A minibinder against a DinB-like protein from Bacillota

The starting design was a 74-residue minibinder of four helices, and it had no reliably defined position on its target, a DinB-like domain-containing protein from Bacillota. All structures here were computer models, and every effect on binding was predicted from them rather than measured.

Target sequence: MSDNNDQNSIDSLRNALNFQFDISWQMLEIHLKGLENQECLWRPGSRGLHVVNQLGIWKADWLDSEDYDIGPPSIAWLTWHIIFWWSMVFDYSFGNGMLTREDIQWPGDMTVVREKIEQLHDDWKNRITTLSDKELLSCEKTKWPFEEKPLYELAAWLNLELMKNASEIGYCRFLYTSRKK

Starting binder sequence: SEEEFLKKAEKEVDKAIKGEISKNSRYTLVEYLWDEIQRSKGNPEKAARLKKMLDRLLKSDPELADWFEDSYLD

Predicted complex (target, then binder):
């Protein structure tokens, strides 16, 4: 009885995490549809996090605080940010843990950006689907962005980060459409 | 070298004006030129060449020019 209740609880946890992930992903897919460089490189304000080309290499802005006078980020920055935290999660939980923020470049073209984000999505979905219950409950692999938490809390955090960035992209797309009014 | 860099940039602008690069690439090229101009404030001759490249590109494409003005609010 106790073992069946524990298994049912873990199954329910997986179902809730997968449902939240799939919905958040669908939201991002909606907002990325038809998105091209013209829109993603548009800056909503005179200040804000953006991407910078240095000698043929696209690097993203970074600030240590989230003060409101930083300004709104561009969609290009938000797509880089998705690639950033997804790549970091993979590397620190399932790779060698050597990746740095500075290693992660913006691809320079929305076609390539979309392909990279789709690959990260597919890889993550496959990884989470194949994890054992023991691995899901383990604290051993949660090393970034936080440590010593069960892996399912990392998965929950990832769902929140995905939805947050997807919503920000969607809002920027509304701003872009309205920019000439 | 710096001269090789500037020649490559001019070649890309020439391609853009001739309609030989994608629409996405035109916006990327504008960002590239703008960023290099900002980095060249200590080198007026380089900055002037880059500004001429940007001006040529924007004059060739009114939609791109309108977008550029819109993106860099005063």
């Amino acid at each position: 009885m106790s073992d069946n209740n524990d298994q049912n609880s873990i199954d329910s946890l997986r179902n809730a995490l997968n449902f939240q992930f799939d919905i958040s992903w669908q939201m991002l897919e909606i907002h990325l549809k038809g998105l091209e460089n013209q829109e993603c490189l548009w800056r909503p304000g005179s200040r804000g996090l953006h991407v910078v080309n240095q000698l043929g290499i696209w690097k993203a802005d970074w600030l240590d605080s989230e003060d409101y006078d930083i300004g709104p980020p561009s969609i290009a920055w938000l797509t880089w940010h998705i690639i950033f935290w997804w790549s970091m999660v993979f590397d620190y939980s399932f790779g060698n843990g050597m990746l740095t923020r500075e290693d992660i470049q913006w691809p320079g073209d929305m076609t390539v950006v979309r392909e990279k984000i789709e690959q990260l999505h597919d890889d993550w979905k496959n990884r989470i689907t194949t994890l054992s219950d023991k691995e899901l409950l383990s604290c051993e692999k949660t090393k970034w962005p936080f440590e010593e938490k069960p892996l399912y809390e990392l998965a929950a955090w990832l769902n929140l980060e995905l939805m947050k960035n997807a919503s920000e992209i969607g809002y920027c797309r509304f701003l872009y459409t309205s920019r000439k009014k | 070298s710096e001269e090789e860099f500037l020649k490559k940039a001019e070649k890309e602008v020439d391609k853009a004006i001739k309609g030989e690069i994608s629409k996405n690439s035109r916006y990327t090229l504008v960002e590239y030129l703008w960023d290099e101009i900002q980095r060249s404030k200590g080198n007026p001759e380089k900055a002037a060449r880059l500004k001429k490249m940007l001006d040529r590109l924007l004059k060739s494409d009114p939609e791109l020019a309108d977008w550029f003005e819109d993106s860099y609010l005063d």

Each candidate was made by editing the parent, meaning the best binder up to that point, and its edits were carried forward only if it ranked higher.

The first candidate carried Y27W, E63D, D70E and L73Q, and its predicted association with the target was disfavored relative to the parent. The edits enlarged an aromatic ring on helix 2 and, on helix 4, resized two acids and made a leucine polar. Neither design had a settled placement, so no contact could explain the loss.

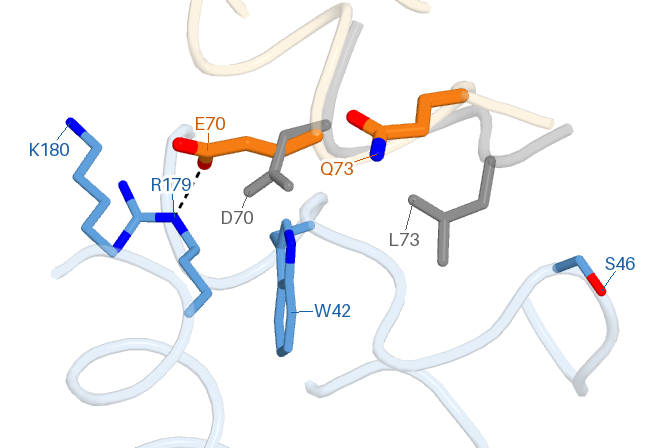
Edits D70E and L73Q near target Trp42, Arg179 and Lys180, with old side chains in gray, new ones in orange and target residues in blue. Dashes in these pictures mark polar contacts in a single prediction; the text counts only contacts that most of the models share.

Carrying D35S, E36L, D66E and L73K, the binder was essentially unchanged in predicted binding. Helix 2 gave up two negative charges, while helix 4 received a longer acid and a lysine. The binder still found no definite seat, and the starting design remained the parent.

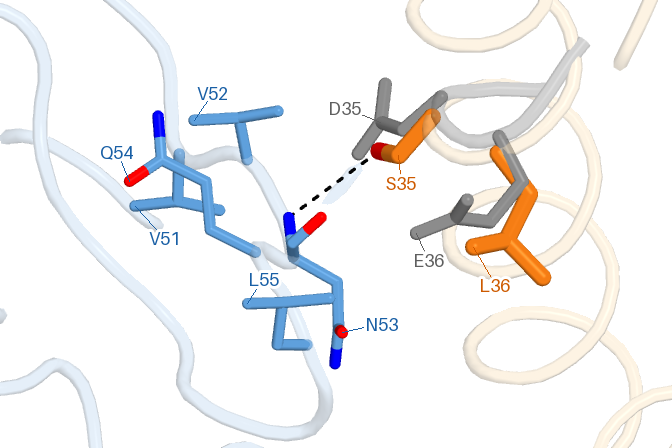
Edits D35S and E36L beside the target stretch from Val51 to Leu55.

The binder bearing S71T was predicted to stick to the target better than the parent. It now took up a defined position, with Thr71 of helix 4 resting against target Trp42 and Arg43. Threonine keeps the hydroxyl of serine and adds a methyl group, which probably gave it more surface to lay against this target loop. This candidate became the parent.

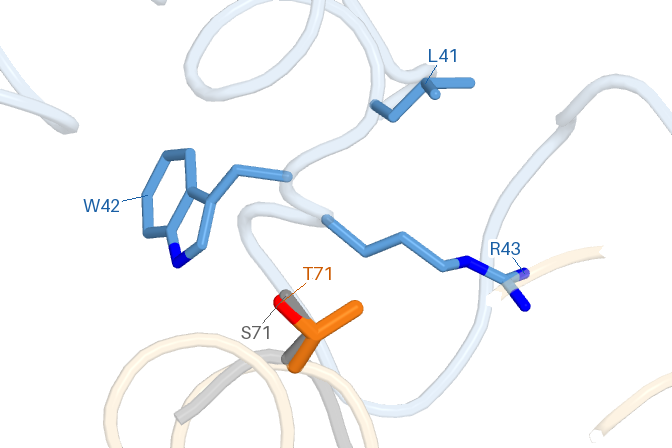
Edit S71T with target Leu41, Trp42 and Arg43.

The W34Y candidate was judged an equivalent binder in the prediction and was not kept. Neither ring at this helix 2 position made lasting contact with the target, which fitted the outcome.

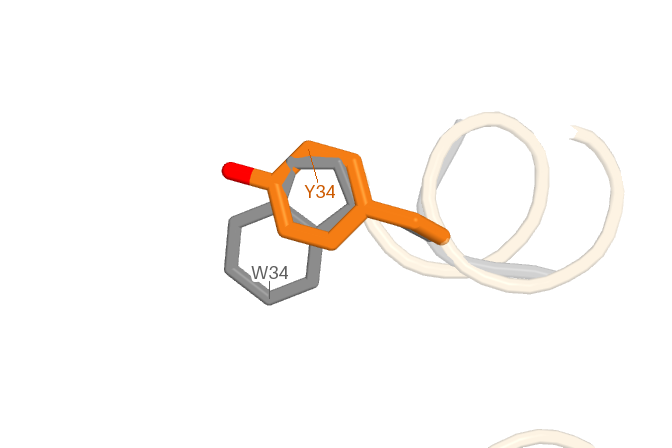
Edit W34Y, with no target residue close enough to be drawn.

Under T71V, computed binding was far worse. The parent's Thr71 had lain against target Trp42 and Arg43, but with valine the binder could no longer be placed reliably. Valine has nearly the shape of threonine, with a methyl in place of the hydroxyl. Together with the serine result, this suggested that the site favored both branching and a polar group, although no hydrogen bond from Thr71 was evident.

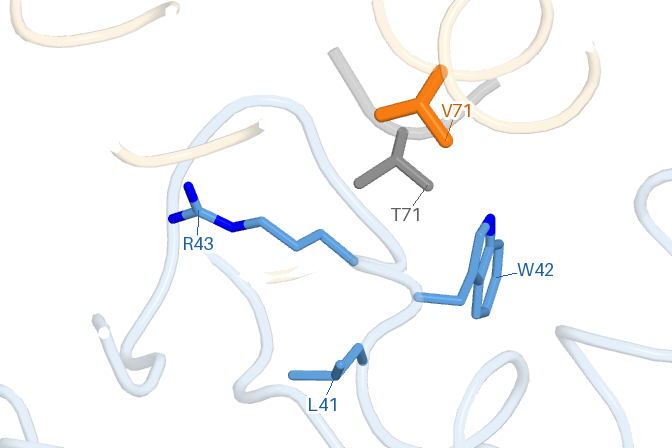
Edit T71V with target Leu41, Trp42 and Arg43.

When T28N was made, predicted binding was greatly improved. Thr28 on helix 2 had simply leaned on target Trp58. Asn28 kept that contact and added hydrogen bonds to target Asn37 and the backbone of target Gly108. An amide reaches farther than threonine's hydroxyl and can both donate and accept, which apparently suited these partners. Binder Asn24 and Tyr27 lost their own contacts with target Asn37, but the edit was carried forward.

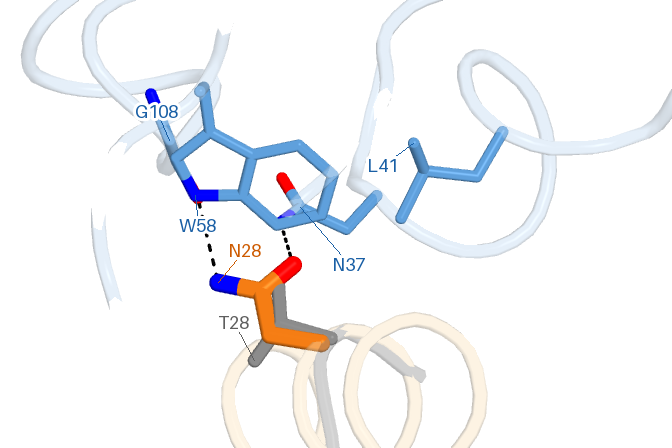
Edit T28N among target Asn37, Leu41, Trp58 and Gly108.

For the binder carrying Y32A, the modelled association was on par with the parent. Alanine on helix 2 still touched target Asn53, so the tyrosine ring seemed dispensable. Next door, binder Glu31 lost its contact with target Leu41 and its hydrogen bond to target His50 at no evident net cost. The parent was retained.

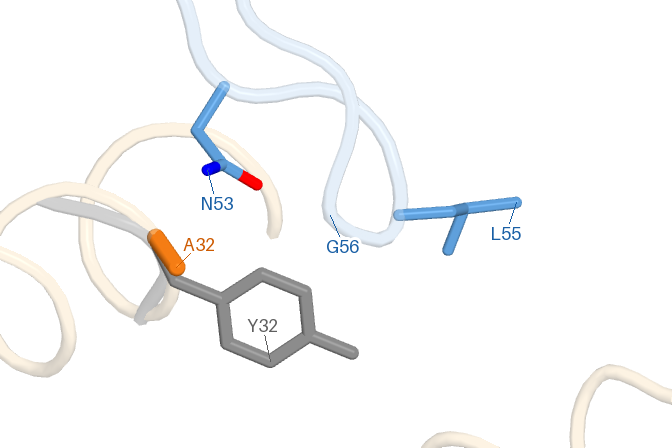
Edit Y32A near target Asn53, Leu55 and Gly56.

Carrying K23R, the binder was impaired in predicted binding. Both lysine and arginine at this helix 2 position hydrogen-bonded to target Gln38, but binder Glu31 slipped away from target Leu41. That contact had also vanished under Y32A without penalty, so the contacts did not readily explain the decline.

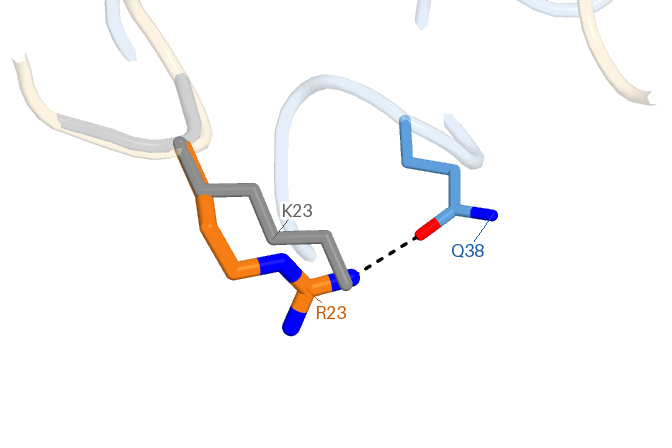
Edit K23R beside target Gln38.

The candidate bearing Y32H, D35S, E63Q and W67Y was expected to hold the target far less well than the parent, and it had no dependable placement. In the parent, Tyr32 met target Asn53, while Asp35 lay against target Val52 and bonded to the backbone of target Asn53. Binder Glu63 bonded to target Gln38, and binder Trp67 bonded to that residue's backbone while spreading across target Gln38, Leu41 and Trp42. Losing the broad indole was a plausible cause, but no single edit could be blamed.

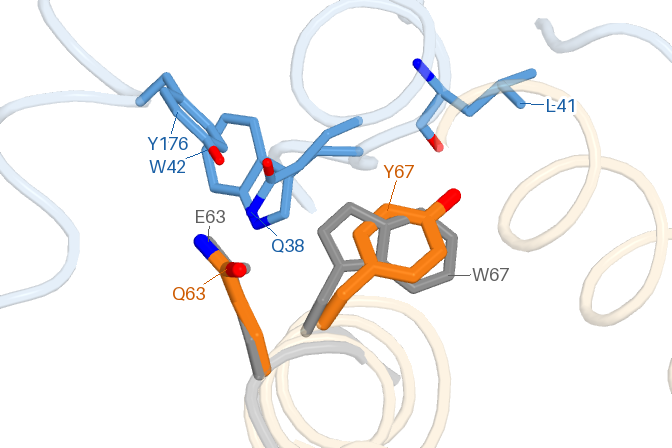
Edits W67Y and E63Q, laid onto the parent's pose, with target Gln38, Leu41, Trp42 and Tyr176.

For the candidate combining E31V and Y32A, the computed verdict was an improved binder. Val31 on helix 2 gave up glutamate's hydrogen bond to target His50 but stayed against target Leu41 and Trp58, and Ala32 still met target Asn53. Elsewhere, binder Asp70 gained a hydrogen bond to target Trp42, and binder Asn24 lost hold of target Asp109. Since Y32A alone had been neutral, the gain pointed to E31V, at least alongside alanine. A leucine and a tryptophan probably made better neighbors for valine than for a carboxylate, which is costly to strip of water. Both edits were kept.

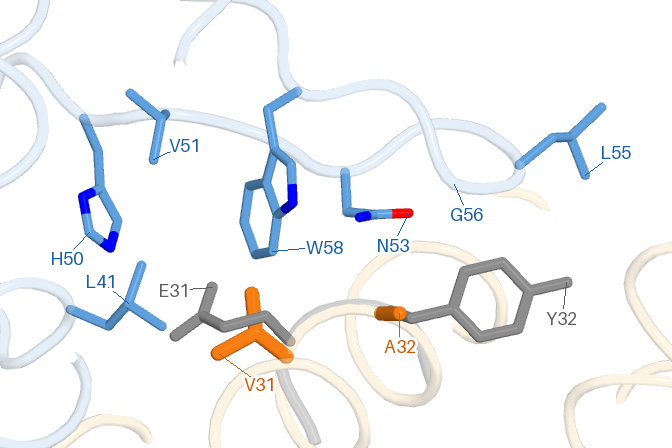
Edits E31V and Y32A with target Leu41, His50, Asn53 and Trp58.

Under E2D and N28S, predicted binding was about the same, and the parent stood. Either acid at binder position 2 only grazed target Leu55. Ser28 kept the hydrogen bonds to target Asn37 and Gly108 but no longer reached target Trp58. Binder Asn24 gained contacts with target Glu36, Asn37 and Asp109, while binder Glu63 and Asp70 lost polar links. Those shared hydrogen bonds at position 28, which threonine had not formed, seemed to matter more than side-chain length.

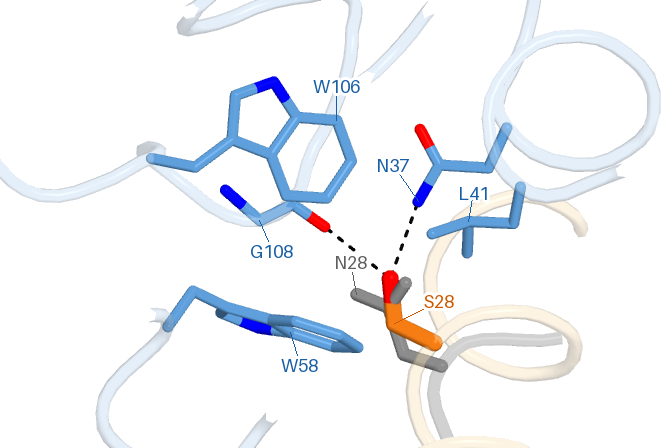
Edit N28S among target Asn37, Trp58, Trp106 and Gly108.

When S22T was made, expected binding was left essentially untouched. Neither side chain in this binder loop engaged the target steadily, and the edit was dropped.

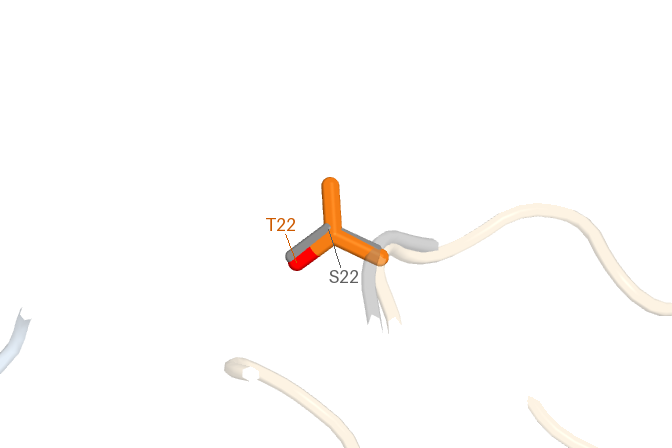
Edit S22T, with no target residue near enough to appear.

For the binder carrying K8I, E45K, K52A and F68Y, the predicted association was favored over the parent. None of these positions, on helices 1, 3 and 4, had a persistent target contact before or after. Elsewhere, binder Asp35 gained a salt bridge with target Arg43 and binder Asn24 regained its hydrogen bond to target Asp109, while binder Glu63 and Asp70 lost theirs to target Gln38 and Trp42. The effect was presumably indirect, perhaps through the packing of the helices, and could not be assigned to one edit. All four passed into the parent.

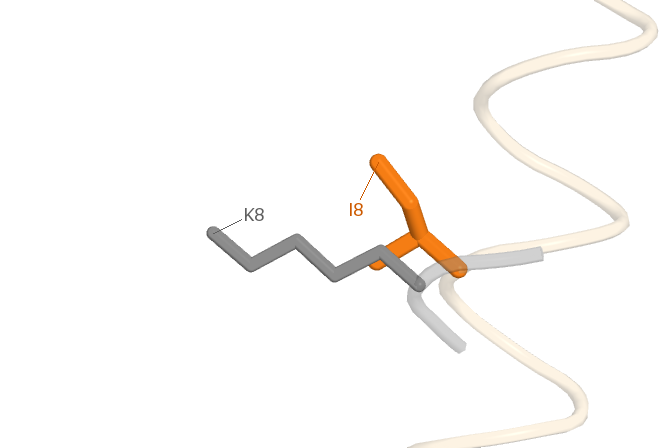
Edit K8I, with no target residue within drawing distance.

Carrying F5I, the binder was unchanged in modelled binding, and the parent kept Phe5. Both side chains reached from helix 1 to target Leu55, suggesting that an aliphatic group served this hydrophobic contact as well as a ring.

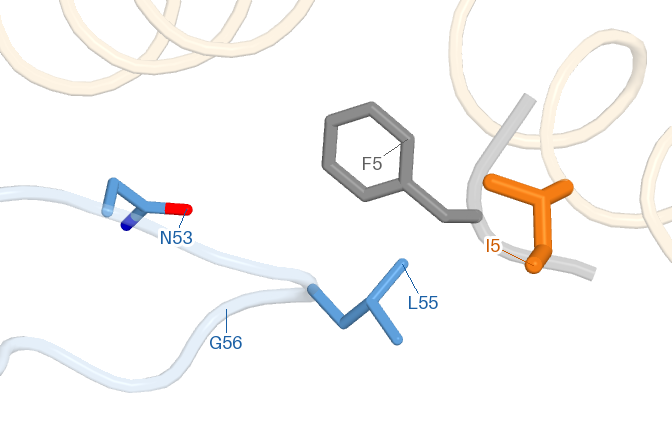
Edit F5I near target Asn53, Leu55 and Gly56.

The binder bearing T71H was predicted to stick less well than the parent. His71 stayed against target Arg43 and hydrogen-bonded to its backbone, but lost threonine's contact with target Trp42. Binder Asp70 regained its bond to that tryptophan, whereas the links from binder Asp35 to target Arg43 and from binder Asn24 to target Asp109 disappeared. The larger ring may have shifted the binder enough to cost more than the new bonds returned.

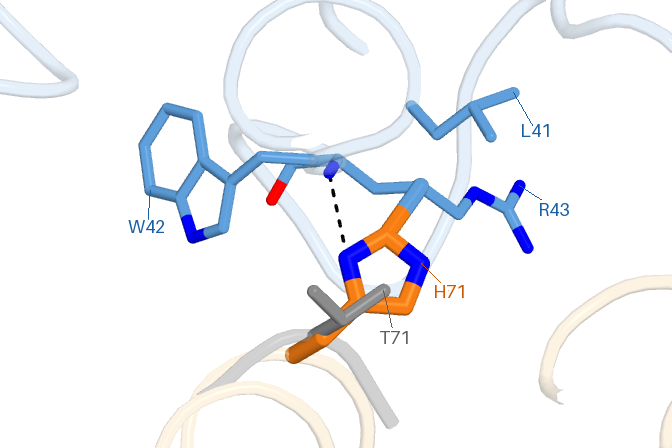
Edit T71H with target Leu41, Trp42 and Arg43.

The candidate with Y27S and D66W was computed to be an impaired binder. Ser27 still touched target Gln38 but lacked tyrosine's hydrogen bond to it, and binder Lys23 and Asn24 lost their bonds to target Gln38 and Asp109. On helix 4, Asp66 had only brushed target Lys180, whereas Trp66 lay against target Arg179. Binder Trp67, Asp70 and Asp74 also gained contacts with target Tyr176, Trp42 and Arg179, respectively. The losses along helix 2 may have outweighed these gains, though the edits were not tested apart.

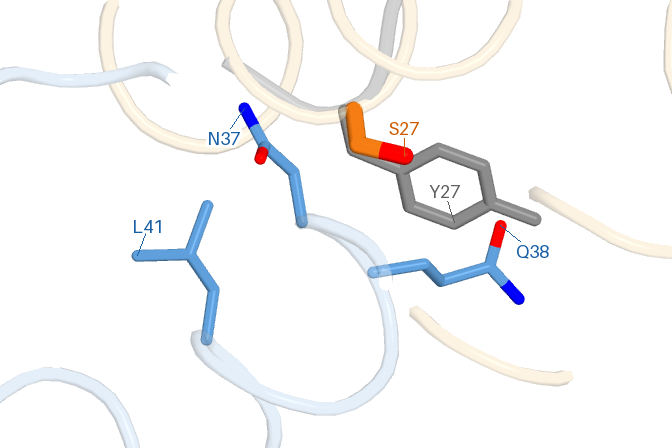
Edit Y27S beside target Asn37, Gln38 and Leu41.

Under I8A, predicted binding was unaffected, and the parent stayed. Neither residue on helix 1 held a target contact, and the result suggested that isoleucine's bulk had not been needed for the earlier four-edit gain.

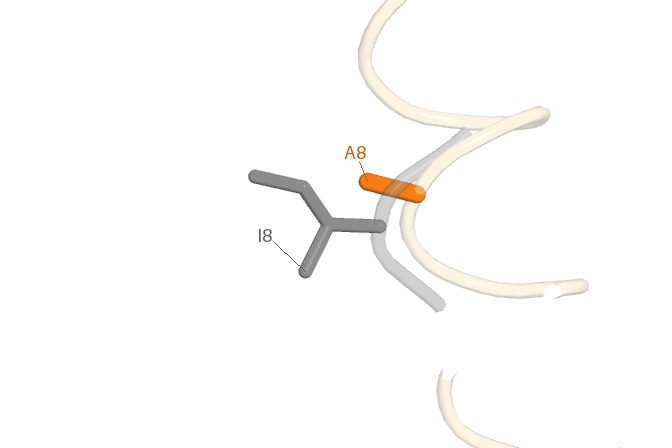
Edit I8A, with no target residue close enough to be shown.

The best design overall therefore carried K8I, T28N, E31V, Y32A, E45K, K52A, F68Y and S71T. It ranked far above the starting design in predicted binding, and its interface was modelled with confidence.

Final binder sequence: SEEEFLKIAEKEVDKAIKGEISKNSRYNLVVALWDEIQRSKGNPKKAARLKAMLDRLLKSDPELADWYEDTYLD

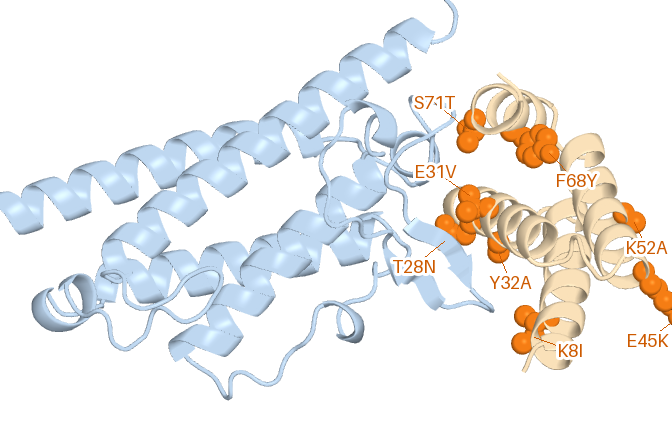
The whole final complex, with the target in pale blue, the binder in pale orange and side chains that differ from the start as orange spheres.

The predictions favored an interface carried by binder helices 2 and 4. On helix 2, they favored a small polar residue at position 28, asparagine or serine, bonded to target Asn37 and Gly108, and a compact nonpolar one at 31 against target Leu41 and Trp58. Alanine sufficed at 32. Around these, binder Lys23 and Tyr27 bonded to target Gln38, binder Asn24 to target Glu36, Asn37 and Asp109, and binder Asp35 and Arg39 to the backbone of target Asn53. On helix 4, threonine was the best residue tried at 71, beside the broad ring of Trp67. Binder Asp35 also paired with target Arg43, and binder Asp70 with target Arg179 and Lys180, though most of these supporting residues were never tested singly. On helix 1, either phenylalanine or isoleucine at position 5 covered target Leu55.

The predictions disfavored serine, histidine and valine at binder position 71, threonine at 28 and arginine at 23. They also went against every combination that replaced binder Tyr27 or Trp67, even one that added contacts elsewhere.